# Substitutions in a minibinder against bacterial glutaredoxin

The target is a bacterial glutaredoxin.

Target sequence: MPKIEIYTQVGCPFCVRAVALLKEKNVPFKEIDAPRGTSEREEAIQRSGGKRTVPQTFVDGRPLGGCDELMQLDRSGKLDALLRGE

Starting binder sequence: GIEKYLDEPFILPVFPKFDENGKPIAYVIELWSLLTGKLVMIVEITKDLEKAKEIAKKYNEIGKKNVEKYGLDEEQFDENIAMQESYYKFIDQ

The two are predicted to dock like this:
Amino acid sequence: MPKIEIYTQVGCPFCVRAVALLKEKNVPFKEIDAPRGTSEREEAIQRSGGKRTVPQTFVDGRPLGGCDELMQLDRSGKLDALLRGE
Amino acid sequence: GIEKYLDEPFILPVFPKFDENGKPIAYVIELWSLLTGKLVMIVEITKDLEKAKEIAKKYNEIGKKNVEKYGLDEEQFDENIAMQESYYKFIDQ
Repeated sequence: MPKIEIYTQVGCPFCVRAVALLKEKNVPFKEIDAPRGTSEREEAIQRSGGKRTVPQTFVDGRPLGGCDELMQLDRSGKLDALLRGE
Repeated sequence: GIEKYLDEPFILPVFPKFDENGKPIAYVIELWSLLTGKLVMIVEITKDLEKAKEIAKKYNEIGKKNVEKYGLDEEQFDENIAMQESYYKFIDQ
């Protein structure tokens, strides 16, 4: 099973939506609290290639992007395969 | 309704509901408290995306001023608005 990580922040509706989507897929994932000004947020920025917003989702280190990108992958039928490491 | 929260920091995201073919059939305008980080109420459900955008913009201008007044993170608010704007582009396809 691939390692799935999502960086989030309290008070972020898009984070809540993205986490709910991952839960619907019934895959194990790690939620990393990454408020602005923390080392966790800087980590998300560096791993995503400069994206400063949350949420940011990663599968085995591959950036899947923010909430909008994750929802687009799901809507196009591509998300399940990515979450399984394909 | 919403009048109870107009003096507190809040944000109004707009989330689509999709039919089984992936076509948007409604737009749900939510109100989230930035003091609690939680959904508080549904402001409106409409089939008209431009109406939803106008409602959200109107109240988010108020929400932004409240974020400033409470000394909360204005840059994070602006990033959430930018994410919403990016999301509009996906749901309009």

All structures and binding outcomes here are computed predictions, untested by experiment.

## Design 1: W32Y

Trp32, on the binder's second strand, rests against target Pro13 and Val16. With W32Y, predicted affinity stays about where it was, and the starting design remains the incumbent. Tyr32 covers the same residues, which suggests that a smaller aromatic ring is enough for this nonpolar patch.

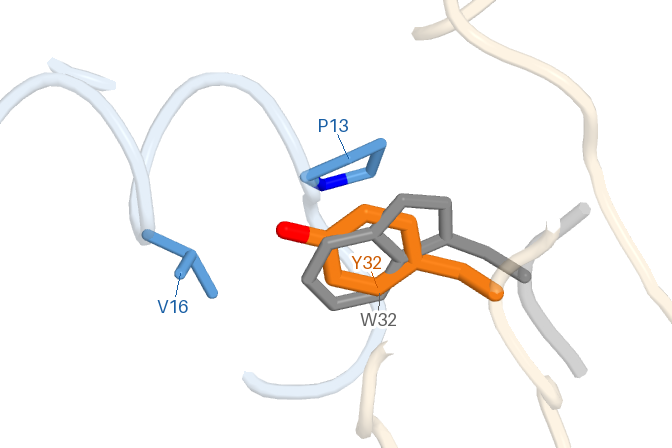
W32Y beside target Pro13 and Val16, with the old side chain in gray, the new one in orange and target residues in blue. Throughout, dashed lines are the polar contacts of just the one model drawn; the text goes by what most predictions agree on, which may be fewer bonds.

## Design 2: S86K

Next is S86K, replacing a serine on binder helix 3 that hydrogen-bonds to target Asp68. Predicted affinity is roughly maintained, and the incumbent stays. Lys86 forms salt bridges with target Asp68 and Glu69, but it also sits near the positive target Lys51, and binder Glu79 loses its salt bridge to target Arg36. These effects may cancel.

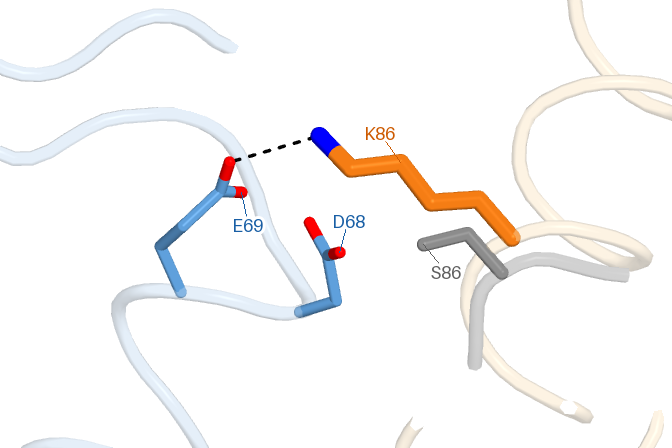
S86K with target Asp68 and Glu69.

## Design 3: M83V

M83V shortens a helix 3 residue that lies against target Phe14. The result is predicted to bind more tightly than the incumbent and replaces it.

Val83 touches both Phe14 and Thr53 of the target. Elsewhere, binder Pro13 reaches target Phe14, and binder Gln76 and Glu79 hydrogen-bond to the backbone of target Val10 and Val54, respectively. A compact side chain probably lets the surrounding surfaces settle together.

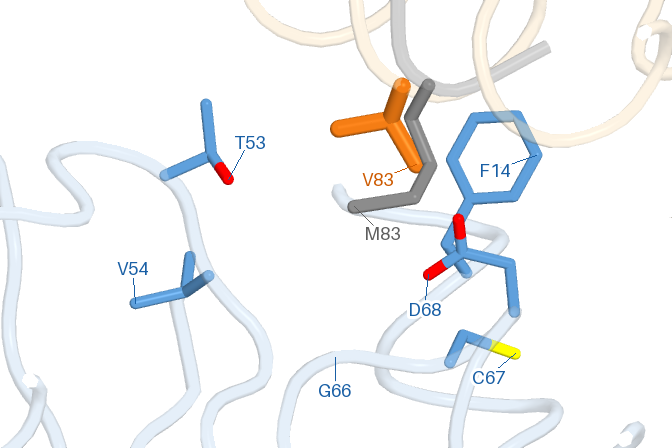
M83V among target Phe14, Thr53, Val54 and nearby residues.

## Design 4: N80L

Asn80, also on helix 3, hydrogen-bonds to the backbone of target Gly11. Predicted affinity for the N80L variant goes up, and it becomes the incumbent. Leu80 sits against target Cys12 and Phe14. Covering these hydrophobic side chains seems to outweigh the loss of the asparagine's hydrogen bond and of the one from binder Glu79 to target Val54.

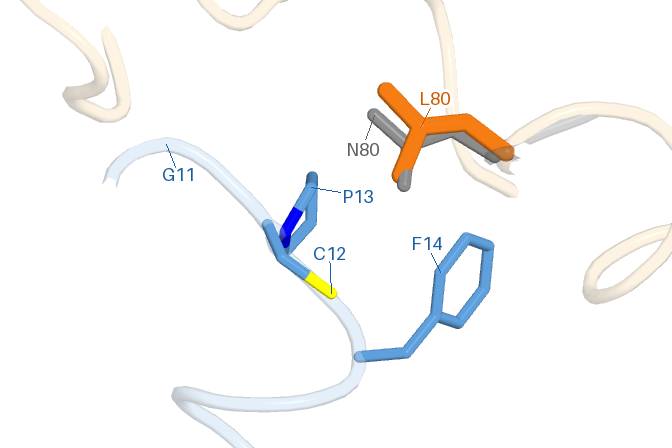
N80L with target Gly11, Cys12, Pro13 and Phe14.

## Design 5: W32V+Q76S

Binder Trp32 covers target Pro13 and Val16, while Gln76 now only grazes target Gln9, Val10 and Arg36. With W32V+Q76S, modelled affinity falls sharply, and neither substitution is kept.

Val32 hardly reaches target Pro13, Ser76 makes only faint contact, and binder Tyr87 comes away from target Phe14. Lost packing is the likely cause, though this design cannot divide the cost between the substitutions.

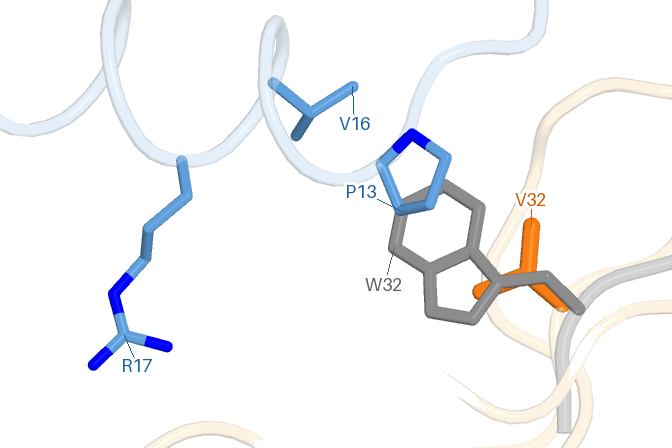
W32V with target Pro13, Val16 and Arg17.

## Design 6: L80N+V83Q

L80N+V83Q replaces the leucine on target Cys12 and Phe14 and the valine on target Phe14 and Thr53. Predicted affinity is much worse, so the incumbent stands. Both amides merely brush the target, and binder Pro13 and Tyr87 lose contact with target Phe14. Polar side chains together at these positions appear to suit the aromatic ring poorly.

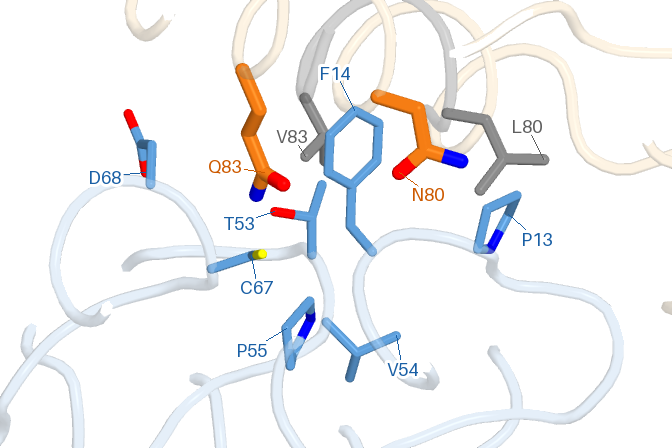
L80N+V83Q with target residues including Pro13, Phe14, Thr53 and Val54.

## Design 7: D73W

D73W changes a binder loop residue that forms a salt bridge with target Arg36. This design is predicted to bind more loosely than the incumbent and is set aside. Trp73 finds no lasting contact, and binder Glu79 stops packing against Arg36, although it regains its hydrogen bond to target Val54. Removing a negative charge beside the arginine plausibly explains the decline.

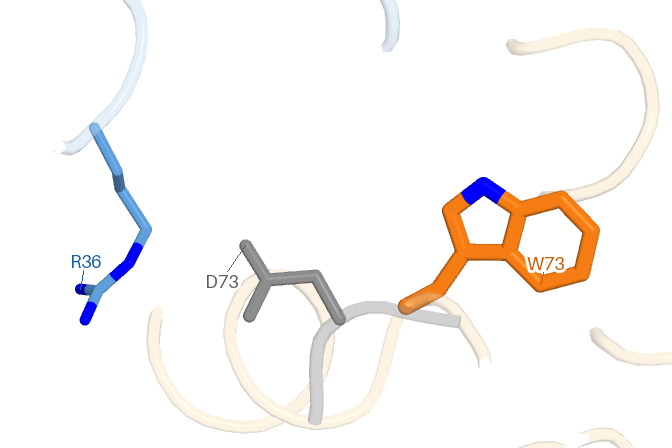
D73W with target Arg36.

## Design 8: W32V

Here the tryptophan over target Pro13 and Val16 is the only residue replaced. Predicted affinity for the W32V variant goes down, and Trp32 stays. Valine loses Val16 and scarcely meets Pro13. Since tyrosine is tolerated, the position seems to need the reach of an aromatic ring. The steeper fall in design 5 suggests that Q76S adds its own cost there.

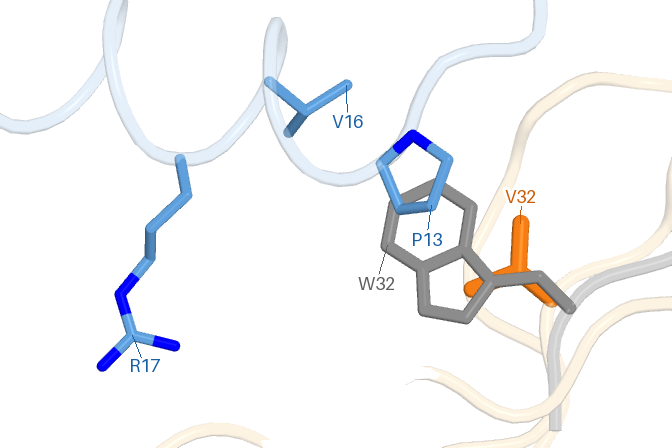
W32V near target Pro13, Val16 and Arg17.

## Design 9: E79W+L80W

Binder Glu79 forms salt bridges with target Arg36 and Arg41 and touches Thr53, while Leu80 lies on target Cys12 and Phe14. With E79W+L80W, computed affinity falls steeply, and the incumbent is unchanged.

Trp79 meets target Arg36, Arg52 and Thr53, and Trp80 spreads over target Gln9, Cys12, Pro13 and Phe14. Despite this broad contact, the Glu79 salt bridges are gone. Lost charge pairing, crowding by adjacent large rings, or both could be responsible.

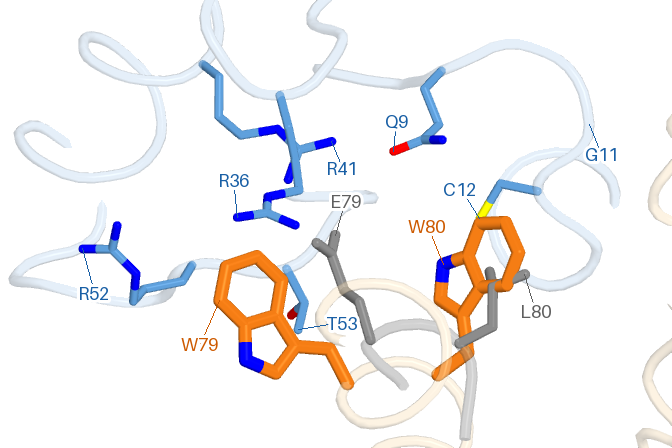
E79W+L80W with target residues including Gln9, Cys12, Arg36, Arg41 and Thr53.

## Design 10: Q84N

Q84N trims a methylene from a helix 3 glutamine that leans on target Phe14. Predicted affinity worsens, and Gln84 is retained. Asn84 still touches Phe14, so the contacts do not explain the difference.

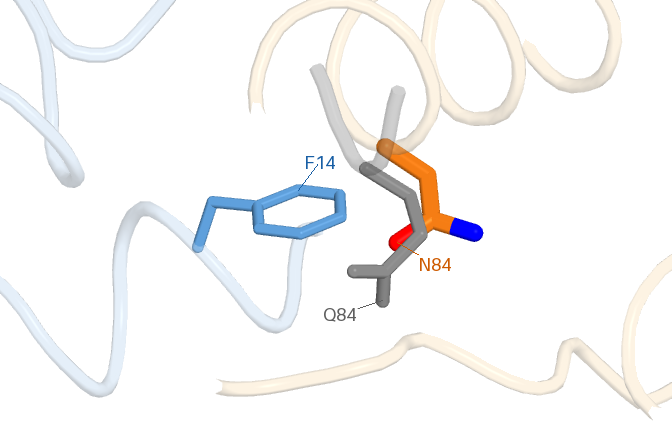
Q84N with target Phe14.

## Design 11: K38E+V83Q

K38E+V83Q alters Lys38, on strand 3 with no stable target contact, and Val83, which touches target Phe14 and Thr53. The result is a looser predicted binder than the incumbent and is not kept.

Glu38 also stays off the target. Gln83 keeps Phe14 and hydrogen-bonds to Thr53, but binder Pro13 leaves target Phe14. Location makes V83Q the likelier cause, though a charge reversal can act without direct contact.

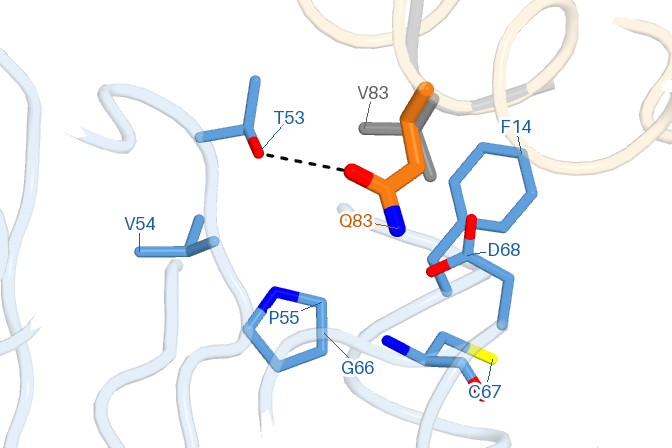
V83Q with target Phe14, Thr53, Val54 and their neighbours.

## Design 12: E54K+V83Q

Binder Glu54, on helix 2, has no persistent target contact, whereas Val83 sits on target Phe14 and Thr53. Predicted affinity for the E54K+V83Q variant goes down, leaving the incumbent in place.

Lys54 finds no partner, and Gln83 keeps the valine's contacts while hydrogen-bonding to the backbone of target Val54. Binder Pro13 again loses target Phe14. A similar decline with a different companion substitution strengthens the suspicion that glutamine fits less well than valine.

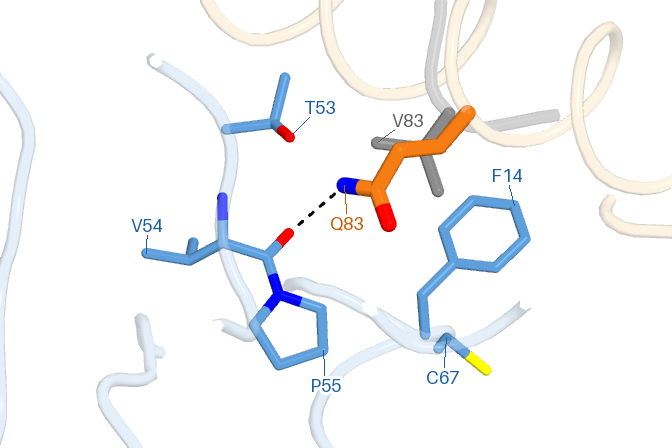
V83Q with target Phe14, Thr53, Val54, Pro55 and Cys67.

## Design 13: Q84F

Binder Gln84 lies against target Phe14. With Q84F, predicted affinity falls a long way, and the glutamine stays. Phe84 touches target Pro13 and Phe14, but other contacts break: binder Pro13 with target Phe14, binder Ser86 with target Asp68, and binder Phe90 with target Glu69. The rigid ring may displace helix 3. As asparagine also fares worse, glutamine's length and flexibility may be what fits.

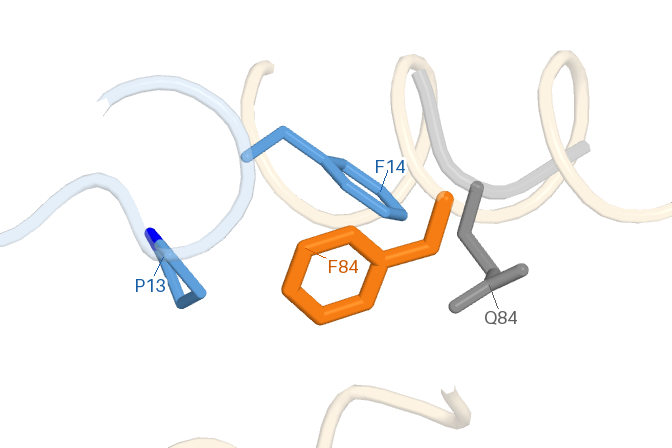
Q84F with target Pro13 and Phe14.

## Design 14: Q76F+S86K

Q76F+S86K replaces the glutamine that skims target Gln9, Val10 and Arg36 and the serine bonded to target Asp68. Predicted affinity improves, and both substitutions enter the incumbent.

Phe76 nestles against target Gln9, Gly11, Cys12 and Arg36, while Lys86 pairs with target Asp68 and Glu69. S86K alone is about neutral in the starting design, so the ring filling a loosely occupied site is the likelier source of the gain. The background has changed, however, and lysine may contribute.

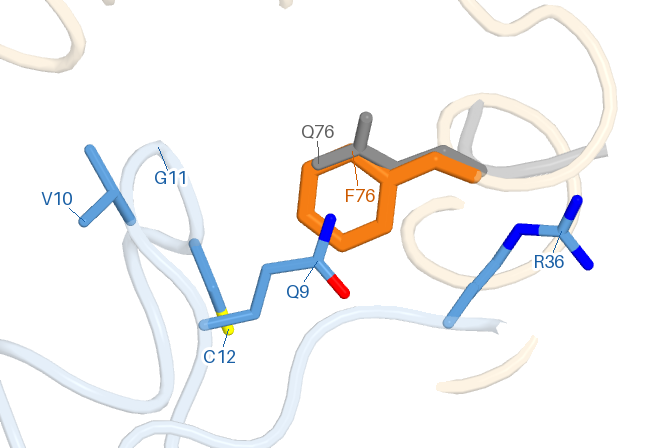
Q76F with target Gln9, Val10, Gly11, Cys12 and Arg36.

## Design 15: L35E+V83Q

L35E+V83Q changes a loop leucine with no regular target contact and the valine on target Phe14 and Thr53. This binder is expected to hold the target more loosely than the incumbent and is dropped.

Glu35 remains off the interface. Gln83 touches Phe14 and bonds to the backbone of target Val54, while binder Pro13 again parts from target Phe14. V83Q is never tested alone, but every design containing it declines, suggesting that hydrogen bonds do not make up for valine's compact fit.

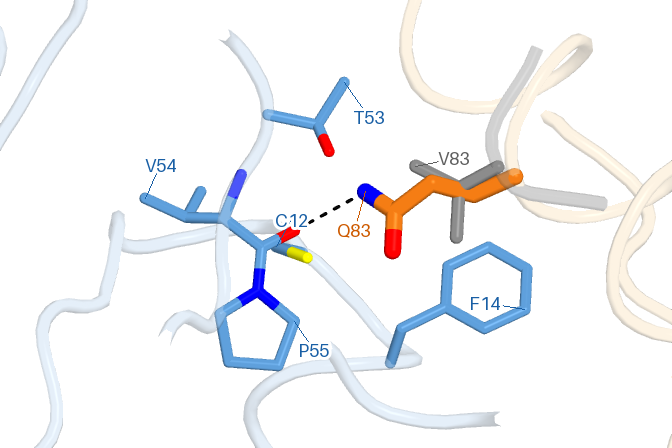
V83Q with target Cys12, Phe14, Thr53, Val54 and Pro55.

## Design 16: V28I

Val28, on binder strand 2, makes no sustained contact with the target. Predicted affinity for the V28I variant stays about the same, and the incumbent keeps valine. Ile28 does not engage the target either, which probably explains why this conservative substitution matters little.

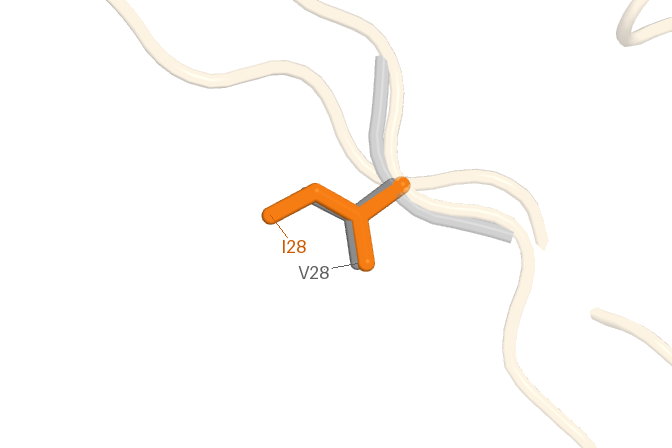
V28I, with no target residue near enough to draw.

## Design 17: F18W+E61K

Phe18, on binder strand 1, rests on target Arg75, while Glu61, on helix 2, has no stable target partner. With F18W+E61K, predicted affinity rises, and this design becomes the incumbent.

Trp18 stays on Arg75, Lys61 gains no contact, and binder Pro13 and Leu80 both lose target Phe14, so the contacts offer no clear explanation. The larger ring may interact better with the arginine, or the charge reversal may help indirectly, but neither effect is isolated.

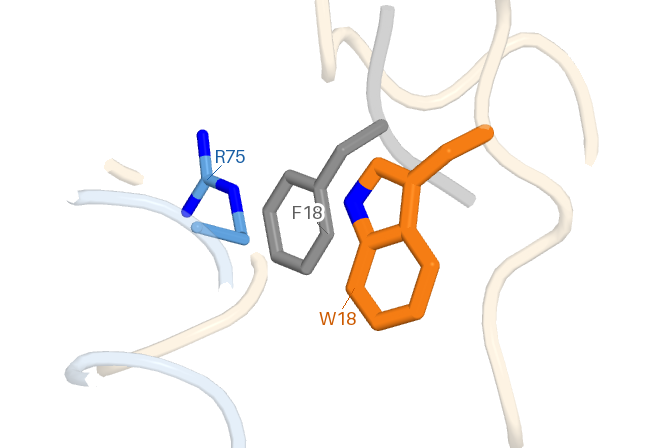
F18W with target Arg75.

## Design 18: F76V

F76V replaces the ring seated against target Gln9, Gly11, Cys12 and Arg36. Predicted affinity worsens greatly, and Phe76 is kept. Val76 retains only Arg36. Hydrophobic character alone seems insufficient here: the side chain apparently must also be large enough to span from Arg36 to the target loop around Gly11.

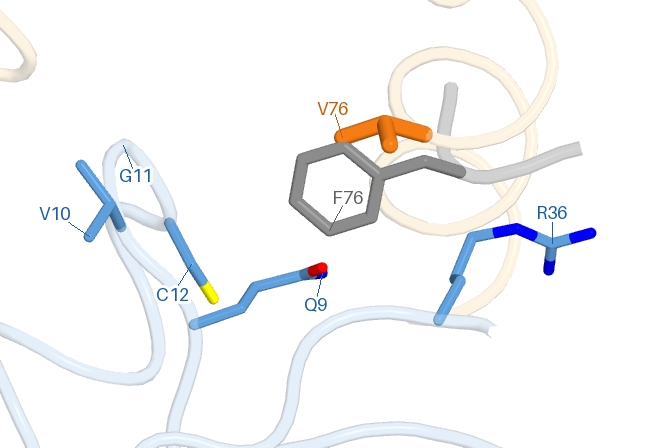
F76V with target Gln9, Val10, Gly11, Cys12 and Arg36.

## F18W+E61K+Q76F+N80L+M83V+S86K

The best overall is design 17, which carries these substitutions relative to the start. It is predicted to bind far better than the starting design, and its interface is modelled with confidence.

Final sequence: GIEKYLDEPFILPVFPKWDENGKPIAYVIELWSLLTGKLVMIVEITKDLEKAKEIAKKYNKIGKKNVEKYGLDEEFFDELIAVQEKYYKFIDQ

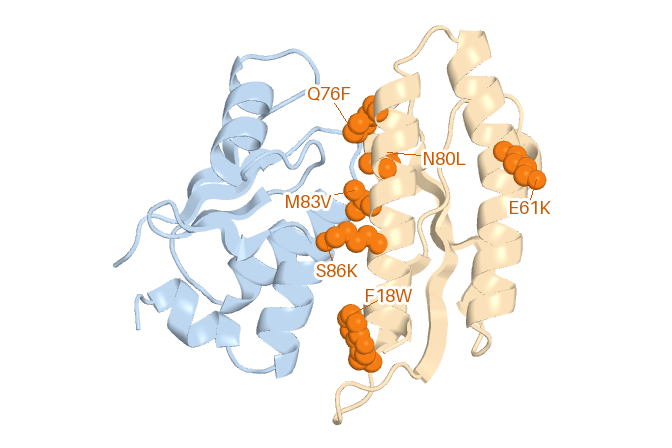
The whole final complex, with the target in pale blue, the binder in pale orange and side chains that differ from the start as orange spheres.

## What this target wants from a binder

The predictions favor closely sized hydrophobic side chains along binder helix 3, facing the target stretch from Gln9 to Phe14. That means a large aromatic at 76, leucine at 80 and compact valine at 83. Beside them, glutamine at 84 does better than asparagine or phenylalanine. On strand 2, position 32 favors tryptophan or tyrosine over target Pro13 and Val16.

Around this core, the predictions favor complementary charge. Binder Asp73 pairs with target Arg36, and binder Glu79 with target Arg36 and Arg41, although only Asp73 is tested alone. Binder Lys86 matches target Asp68 and Glu69, without a demonstrated gain of its own. Binder Trp18 covers target Arg75, but its benefit cannot be separated from that of Lys61.

Several untested positions also carry the final modelled interface. Binder Phe15 lies on target Pro13, Phe14 and Arg17, binder Glu30 pairs with that arginine, and binder Tyr87 and Phe90 cover the target helix around Asp68 and Met71.

The predictions argue against small side chains at 32 or 76, tryptophan in place of the acid at 73, paired tryptophans at 79 and 80, a bulky ring at 84, asparagine at 80 and, probably, glutamine at 83. Near target Phe14, they favor a side chain that fits the space over one that simply adds a hydrogen bond or more bulk.